# Designing a minibinder for a DUF3280 domain protein

Our target is a DUF3280 domain-containing protein from an unclassified Caballeronia.

Target sequence: MAATRSIAVIDCTLIDDNASYNDADTNRTQQARVVLISDDLRAQLRDRQLFRVADNAPASAMIAQLTAAQNMNACNGCERQVGRKLGVERVGVCWVQKVSNLIININLRVEEVESGKTVFERSVDIRGNTDLSWRRGVKALVDRLADDPDATR

Starting binder: YNPDRRFSREELRRYLREHAEYYARQLAEAERRGDRDLLRRILREYRNDIRVLLRRSPRDDDAFFRAVRRIVDSDNDEDMIEFLRALLA

Computed backbone of the complex, before any changes:
């Protein structure tokens, strides 16, 4: 049986076109949801044995610094620094794009840390702004990873 | 997603109908509960979603999209409900 690749999965970020119009409760709920689905993504990758998911704690200061300076999904490979710091083979970058409460997508890109090669990149539509709908989106992403042996080997 | 991409007229009409369907279910629940504050919040969210959609409208506005813009800008909850129902009729 082939060895399971190691991965660091950085917390998902939220790009919300309506952030300035949202009340504080909506913004707080969405940020909590981002954290919840980030943990759910890592848990599902572990539970299905798709990757050995690293603890991000040793890189937490680096992640905070990088996230404060730039958008992790578009940072000219800064996410690979996290992967190198943690000594992993793969790095996962996740972001949620909200256009409206009905037009939302969740995105996952997985890269080889050493080469920078993208081995998986998918977007899944989310048809609602609830914990359940976002978790279903994460499940759909993980299902696509599970069906893609080139992404996981 | 491209933040600069405009929707075609067909796409925008489809999205407006889809949002009406989504919000109609929520409005029906708020009415069953007799929860006036929830109803107002739902209509505010619906109005905000329409604004986002219209920012991506085709540059050649037609009369329908101008009428939608007027309804959204009117801040009239009954007009918003009538508009939603008209889309679903």
């Amino acid at each position: 049986m082939a060895a399971t690749r190691s991965i660091a999965v950085i917390d998902c970020t939220l790009i919300d076109d309506n952030a300035s119009y949202n009340d504080a409760d909506t913004n707080r709920t969405q940020q909590a949801r981002v954290v919840l689905i980030s943990d759910d993504l890592r848990a599902q990758l572990r539970d299905r044995q798709l990757f050995r998911v690293a603890d991000n704690a040793p890189a937490s200061a680096m992640i905070a610094q990088l996230t404060a300076a730039q958008n992790m999904n578009a940072c000219n490979g800064c996410e690979r620094q996290v992967g190198r710091k943690l000594g992993v083979e793969r790095v996962g970058v996740c972001w949620v794009q909200k256009v409206s409460n009905l037009i939302i997508n969740i995105n996952l890109r997985v890269e080889e840390v050493e080469s920078g090669k993208t081995v998986f990149e998918r977007s899944v539509d989310i048809r609602g702004n609830t914990d359940l709908s976002w978790r279903r989106g994460v499940k759909a992403l993980v299902d696509r990873l599970a069906d893609d042996p080139d992404a996981t080997r | 997603y491209n933040p600069d991409r405009r929707f075609s007229r067909e796409e925008l009409r489809r999205y407006l109908r889809e949002h009406a369907e989504y919000y109609a279910r929520q409005l029906a629940e708020a009415e069953r509960r007799g929860d006036r504050d929830l109803l107002r919040r739902i209509l505010r969210e619906y109005r905000n979603d329409i604004r986002v959609l219209l920012r991506r409208s085709p540059r050649d506005d037609d009369a329908f999209f101008r009428a939608v813009r007027r309804i959204v800008d009117s801040d009239n909850d009954e007009d918003m409900i009538e508009f939603l129902r008209a889309l679903l009729a």

Every structure and outcome here is a computed prediction, and none has been tested by experiment.

1. We begin with two substitutions in the binder, Tyr22 to Ser and Asn48 to Gln. Tyr22 rests against the target's Leu102, while Asn48 grazes the target's Asn18 and Tyr21. Predicted binding with this pair worsens, so we keep the starting design. The new side chains reach the same partners, but the binder's Glu45 loses its hydrogen bond to the target's Asn101. Serine may cover Leu102 less well than a ring does, though either substitution could be responsible.

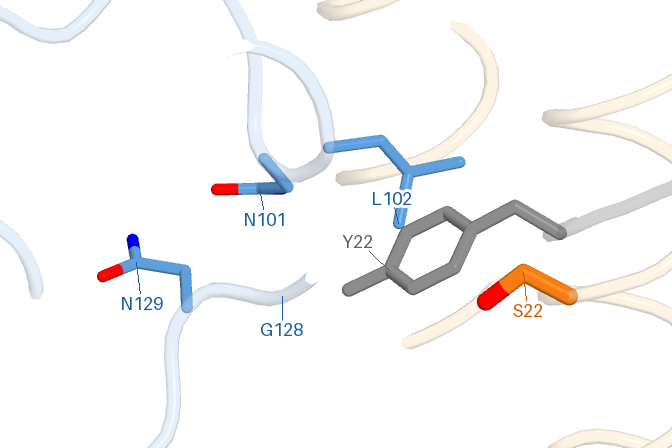
Tyr22 to Ser near the target's Asn101, Leu102, Gly128 and Asn129, with the old side chain gray, the new one orange and target residues blue. The close-ups each come from a single predicted structure, whose polar contacts are dashed; the description keeps to bonds found in a majority of the models.

2. Next we try Glu18 to Tyr with Arg55 to Pro. The binder's Glu18 forms a salt bridge with the target's Arg127, and Arg55 brushes the target's Asp17, Asn18 and Tyr21. When these are introduced, the modelled complex is much weaker, and we discard them. Tyr18 settles on the target's Leu102, giving up the salt bridge, and Pro55 makes no lasting contact. Proline inside a helix is a natural suspect, but the two effects cannot be separated.

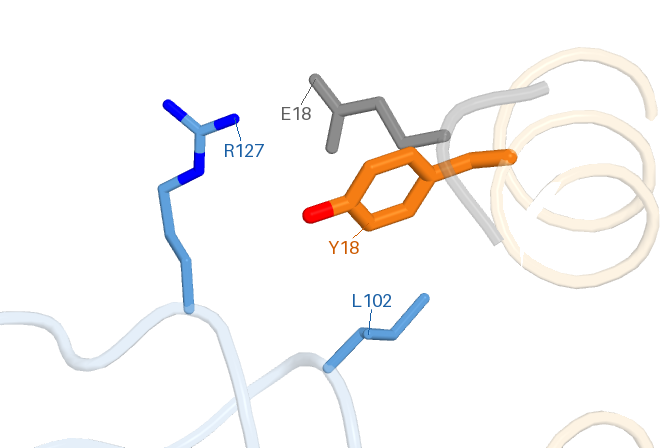
Glu18 to Tyr, with the target's Leu102 and Arg127.

3. The binder's Tyr23, in the first helix, hydrogen-bonds to the target's Asn101. We substitute Glu. The change is predicted to hurt binding badly, and Tyr23 stays. This candidate cannot be placed on the target with confidence, so we have no contacts to interpret. Possibly a charged group is a poor replacement for a ring here.

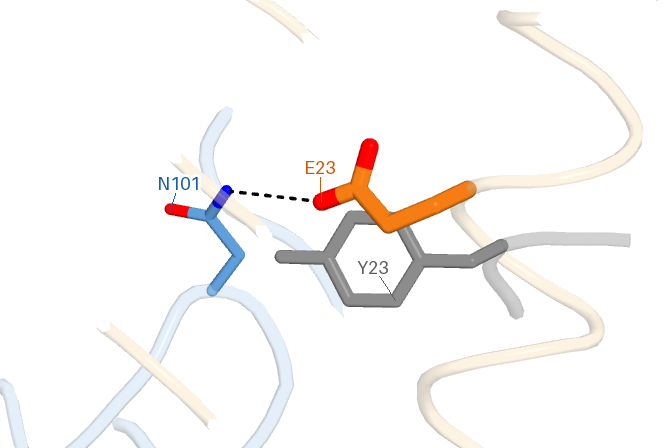
Tyr23 to Glu, with the target's Asn101.

4. Now take Tyr1 to Val, in the binder's opening loop. The tyrosine hydrogen-bonds to the target's Asp17 and lies against its Gln97 and Val99. All told, the variant is expected to bind more strongly, and it becomes the running best. Val1 holds no steady contact, but the binder's Asp49 gains a hydrogen bond to the target's Asn18. Removing the bulky ring may let the rest of the binder seat better.

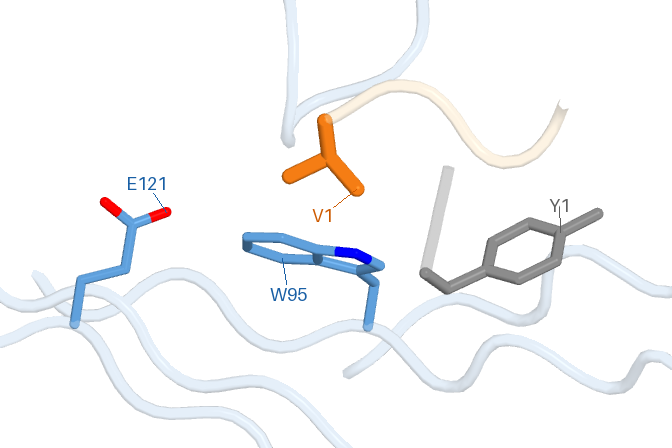
Tyr1 to Val, with the target's Trp95 and Glu121 and the old binder laid onto the new pose.

5. In the binder's second helix, Leu53 just reaches the target's Ile103. Under Leu53 to Tyr, predicted binding is severely impaired, so we keep leucine. Tyr53 finds no stable partner. The binder's Tyr15 and His19 both leave Ile103, and His19 also stops resting on the target's Ser100. New contacts, including the binder's Tyr22 with the target's Asn101 and Gly128, do not compensate. The larger ring probably displaces the first helix.

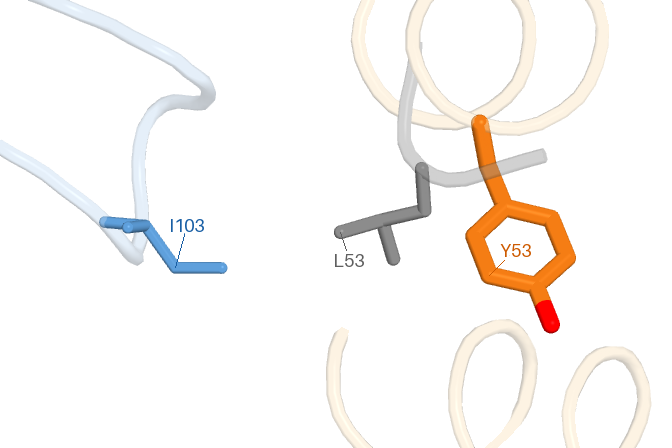
Leu53 to Tyr, with the target's Ile103.

6. One position back, Val52 presses against the target's Asp17, Asn18 and Val99. Computed binding with Val52 to Gly improves, and we carry it forward. Glycine only skims Asn18 and Val99. However, the binder's Phe7 now meets Val99, its Asp49 trades a hydrogen bond to Asn18 for packing against the target's Asn101, and its Asn48 makes a backbone hydrogen bond with Asn18. Glycine usually costs helix stability, but here it may allow a closer approach.

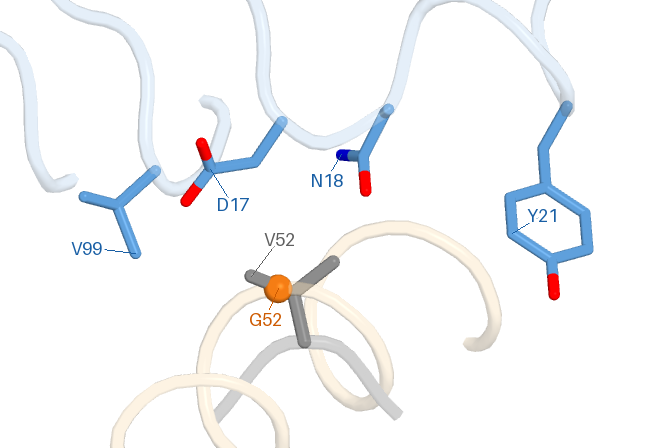
Val52 to Gly, with the target's Asp17, Asn18, Tyr21 and Val99.

7. Back in the opening loop, the binder's Pro3 has only slight contact with the target's Gln97. When Pro3 to Phe is introduced, the predicted complex is essentially no different, and the running best stands. The ring spreads over the target's Gln97, Val99, Ile103, Ile104 and Asn105, while the binder's Phe7 loses Val99. One gain may simply offset the other loss.

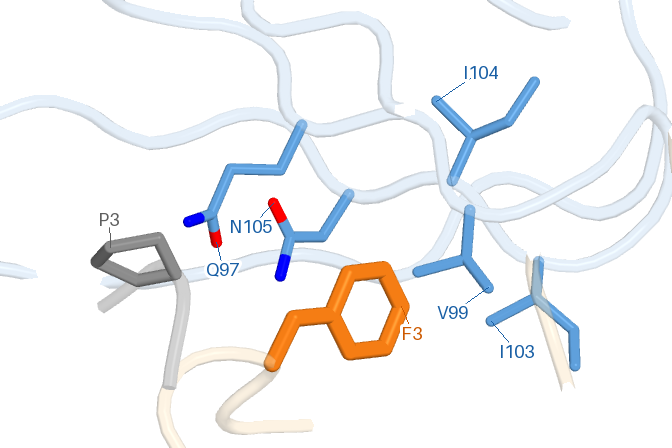
Pro3 to Phe, with the target's Gln97, Val99, Ile103, Ile104 and Asn105 and the old binder laid onto the new pose.

8. The binder's Val1 by now grazes the target's Gln97 and Asn107. The Val1 to Thr change is about neutral for predicted binding, so valine remains. Threonine lightly touches the target's Asn107 and Ser123. The two side chains are similar in shape, and the hydroxyl apparently adds little.

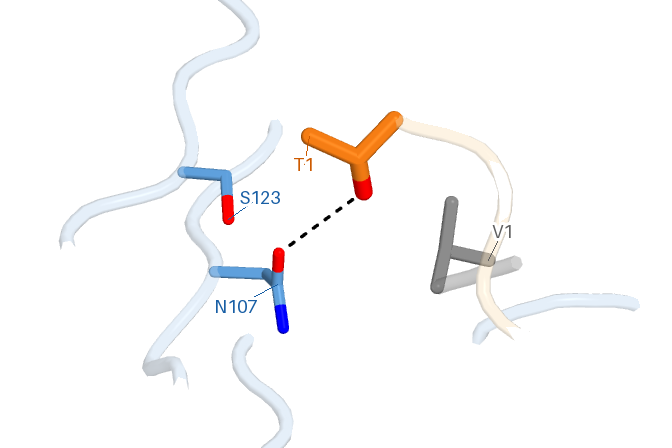
Val1 to Thr, with the target's Asn107 and Ser123 and the old binder laid onto the new pose.

9. We return to Gly52, which skims the target's Asn18 and Val99, and substitute Pro. On balance, this variant is predicted to bind more weakly, and we retain glycine. Proline sits against both residues, but the binder's Phe7 loses Val99 and its Arg55 comes away from the target's Asp17. As with valine, filling this space seems unhelpful, and proline may also distort the helix.

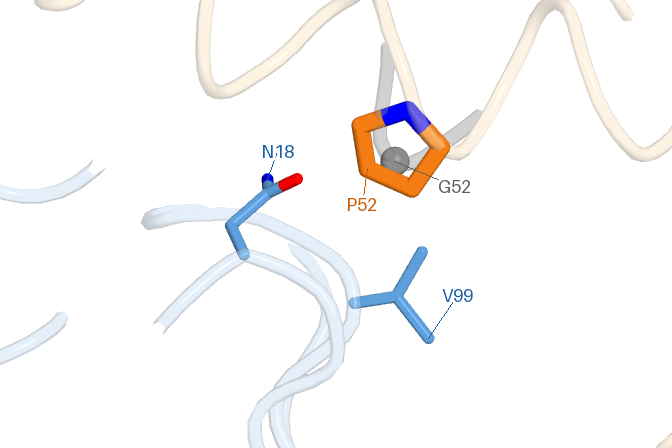
Gly52 to Pro, with the target's Asn18 and Val99.

10. The next candidate is Pro3 to Leu, again replacing that slight contact with the target's Gln97. Modelled binding is improved, giving us a new running best. Leucine nestles against the target's Gln97, Val99, Ile103 and Asn105. The binder's Val1 now lies against the target's Asp125 and forms backbone hydrogen bonds with Asn105 and Asp125. Unlike phenylalanine, leucine seems to fill this patch without displacing Phe7, while letting the chain end settle along the target's strands.

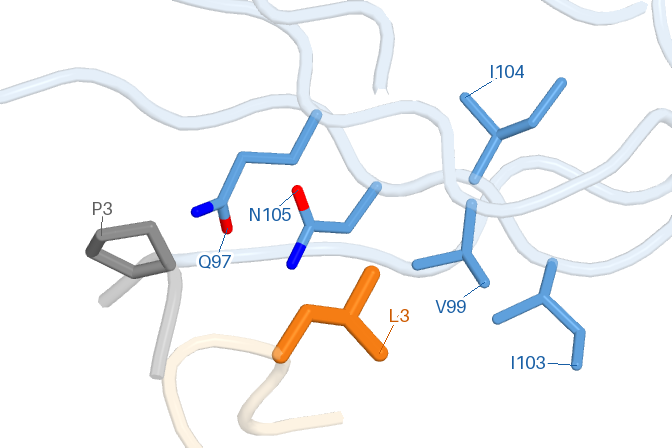
Pro3 to Leu, with the target's Gln97, Val99, Ile103, Ile104 and Asn105 and the old binder laid onto the new pose.

11. Here we combine Phe7 to Leu with Arg41 to Met. The binder's Phe7 leans on the target's Val99, while Arg41 has no regular partner on the target. Predicted binding with the pair worsens, and neither is kept. Neither new residue holds a contact, and the binder's Val1 no longer rests against the target's Asp125. The shorter leucine may support the loop less well, but we cannot rule out an effect of Met41.

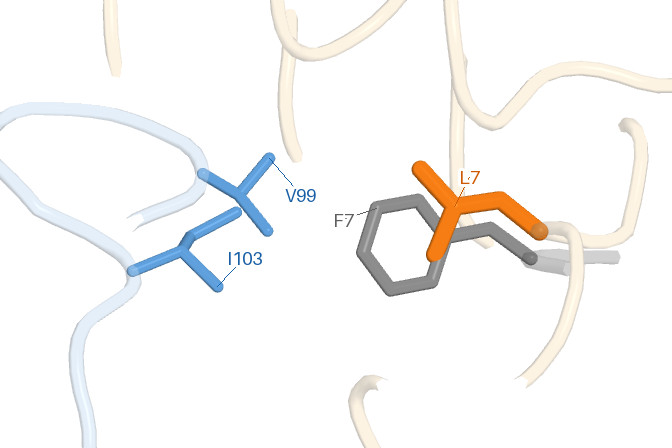
Phe7 to Leu, with the target's Val99 and Ile103.

12. In the second helix, the binder's Arg44 forms a salt bridge with the target's Asp23. When Arg44 to Tyr is introduced, the computed complex is about as tight as before, so we keep arginine. Tyrosine hydrogen-bonds to the backbone of Asp23, and the binder's Arg41 gains a hydrogen bond to the target's Thr26. These polar contacts plausibly stand in for the salt bridge.

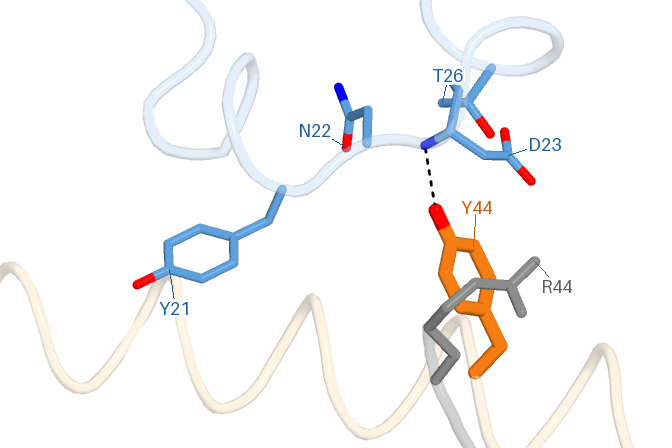
Arg44 to Tyr, with the target's Tyr21, Asn22, Asp23 and Thr26.

13. We revisit the binder's Tyr22, still resting on the target's Leu102. The Tyr22 to Phe change is roughly neutral for predicted binding and is not adopted. Phenylalanine keeps that contact, although the binder's Phe7 slips off the target's Val99. The hydroxyl therefore looks dispensable.

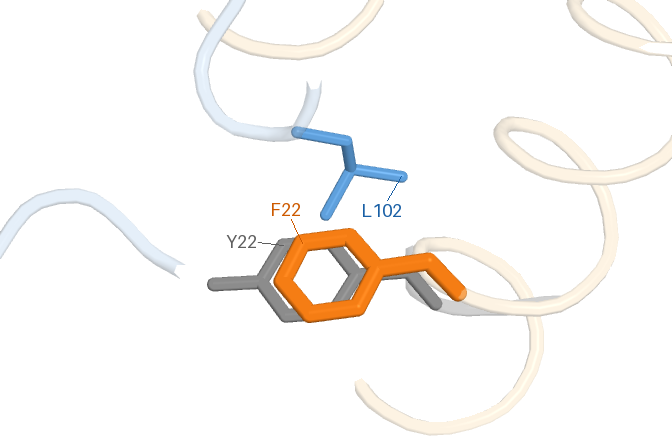
Tyr22 to Phe, with the target's Leu102.

14. Now we pair Glu18 to Ile with Arg56 to Lys. At this stage the binder's Glu18 only brushes the target's Leu102, while Arg56 makes a salt bridge with the target's Asp17 and lies against its Val99. Taken together, the variant is expected to bind more strongly, and both substitutions enter the running best. Ile18 still brushes Leu102, and Lys56 keeps Val99 but lacks the salt bridge. The binder's Asn48 gains contact with the target's Tyr21, Phe7 leaves Val99, and Glu45 sits near the target's like-charged Asp23. These contacts do not readily explain the gain, and we cannot credit either substitution alone.

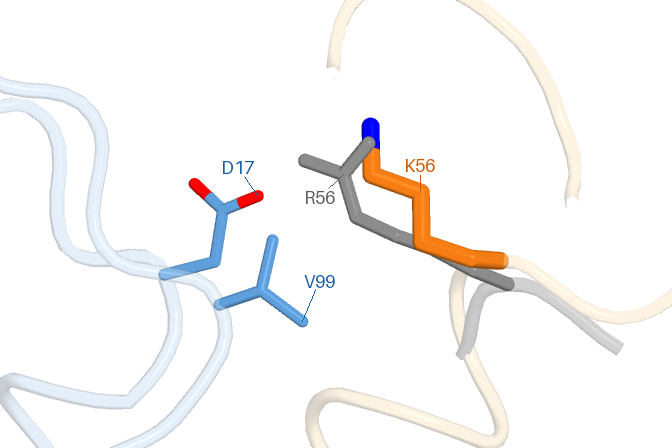
Arg56 to Lys, with the target's Asp17 and Val99.

15. The binder's Leu53 now grazes the target's Val99 and Ile103. Under Leu53 to Val, predicted binding is more or less preserved, and the running best is unchanged. Valine makes the same light contacts, and the binder's Glu45 moves away from the target's Asp23. Given the tyrosine result, this position seems to tolerate shrinking better than growing.

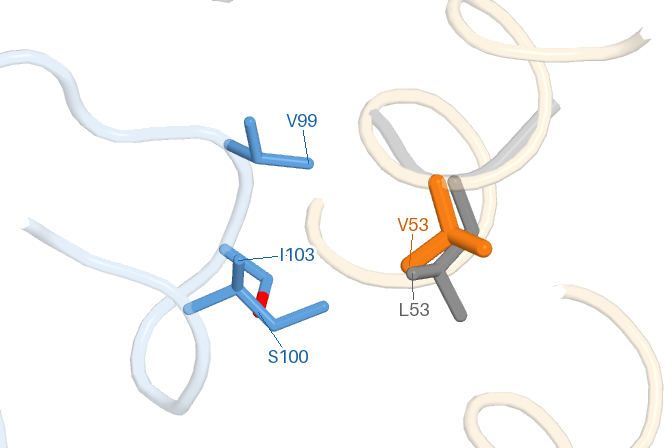
Leu53 to Val, with the target's Val99, Ser100 and Ile103.

16. We also try Tyr23 to Trp, replacing the binder's hydrogen bond from this position to the target's Asn101. Modelled binding holds about level, so tyrosine stays. Tryptophan lies against Asn101, the binder's Asp49 gains a hydrogen bond to that residue, and Glu45 again moves away from the target's Asp23. Set beside glutamate, this suggests that an aromatic ring matters more than the original hydrogen bond.

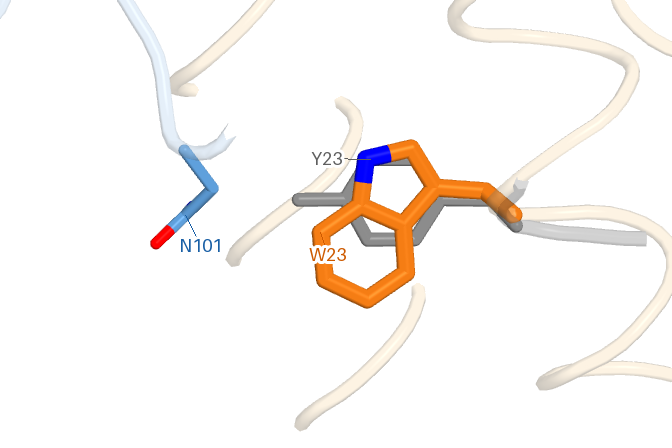
Tyr23 to Trp, with the target's Asn101.

The best design overall is candidate 14, which carries Tyr1 to Val, Pro3 to Leu, Glu18 to Ile, Val52 to Gly and Arg56 to Lys. It is predicted to bind far better than the starting design, and its interface is modelled with confidence.

Final binder: VNLDRRFSREELRRYLRIHAEYYARQLAEAERRGDRDLLRRILREYRNDIRGLLRKSPRDDDAFFRAVRRIVDSDNDEDMIEFLRALLA

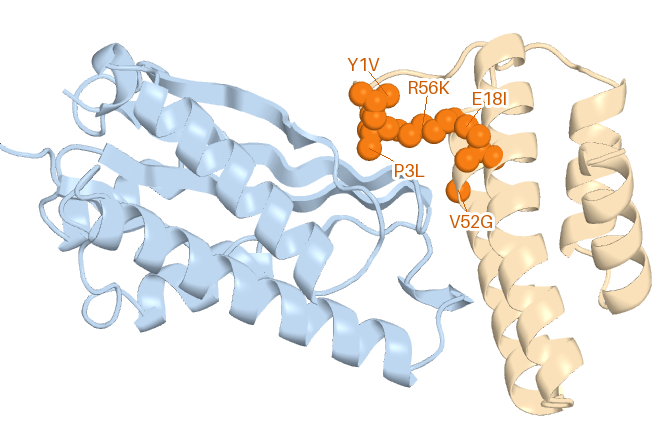
The whole final complex, with the target pale blue, the binder pale orange and the side chains that differ from the start as orange spheres.

So what does this target want? The predictions favor a binder that embraces the target's stretch from Gln97 to Asn105. In the binder's opening loop, they favor a small branched residue at position 1, leucine at 3 and, less certainly, phenylalanine at 7. In its first helix, Tyr15 and His19 cover the target's Ile103, with aromatic rings at 22 and 23 facing Leu102 and Asn101.

In the binder's second helix, Glu45 and Asp49 hydrogen-bond to Asn101, while Asn48, Arg51 and Arg55 engage the target's Asp17, Asn18 and Tyr21. Position 44 can meet the target's Asp23 with arginine or tyrosine. The predictions favor glycine at 52, a modest aliphatic side chain at 53, and Ile18 with Lys56 as a pair. They argue against tyrosine at 1 or 53, glutamate at 23, and proline at 52 and perhaps 55. Throughout, they reward a side chain that lets its neighbors sit well more reliably than one that simply touches more of the target.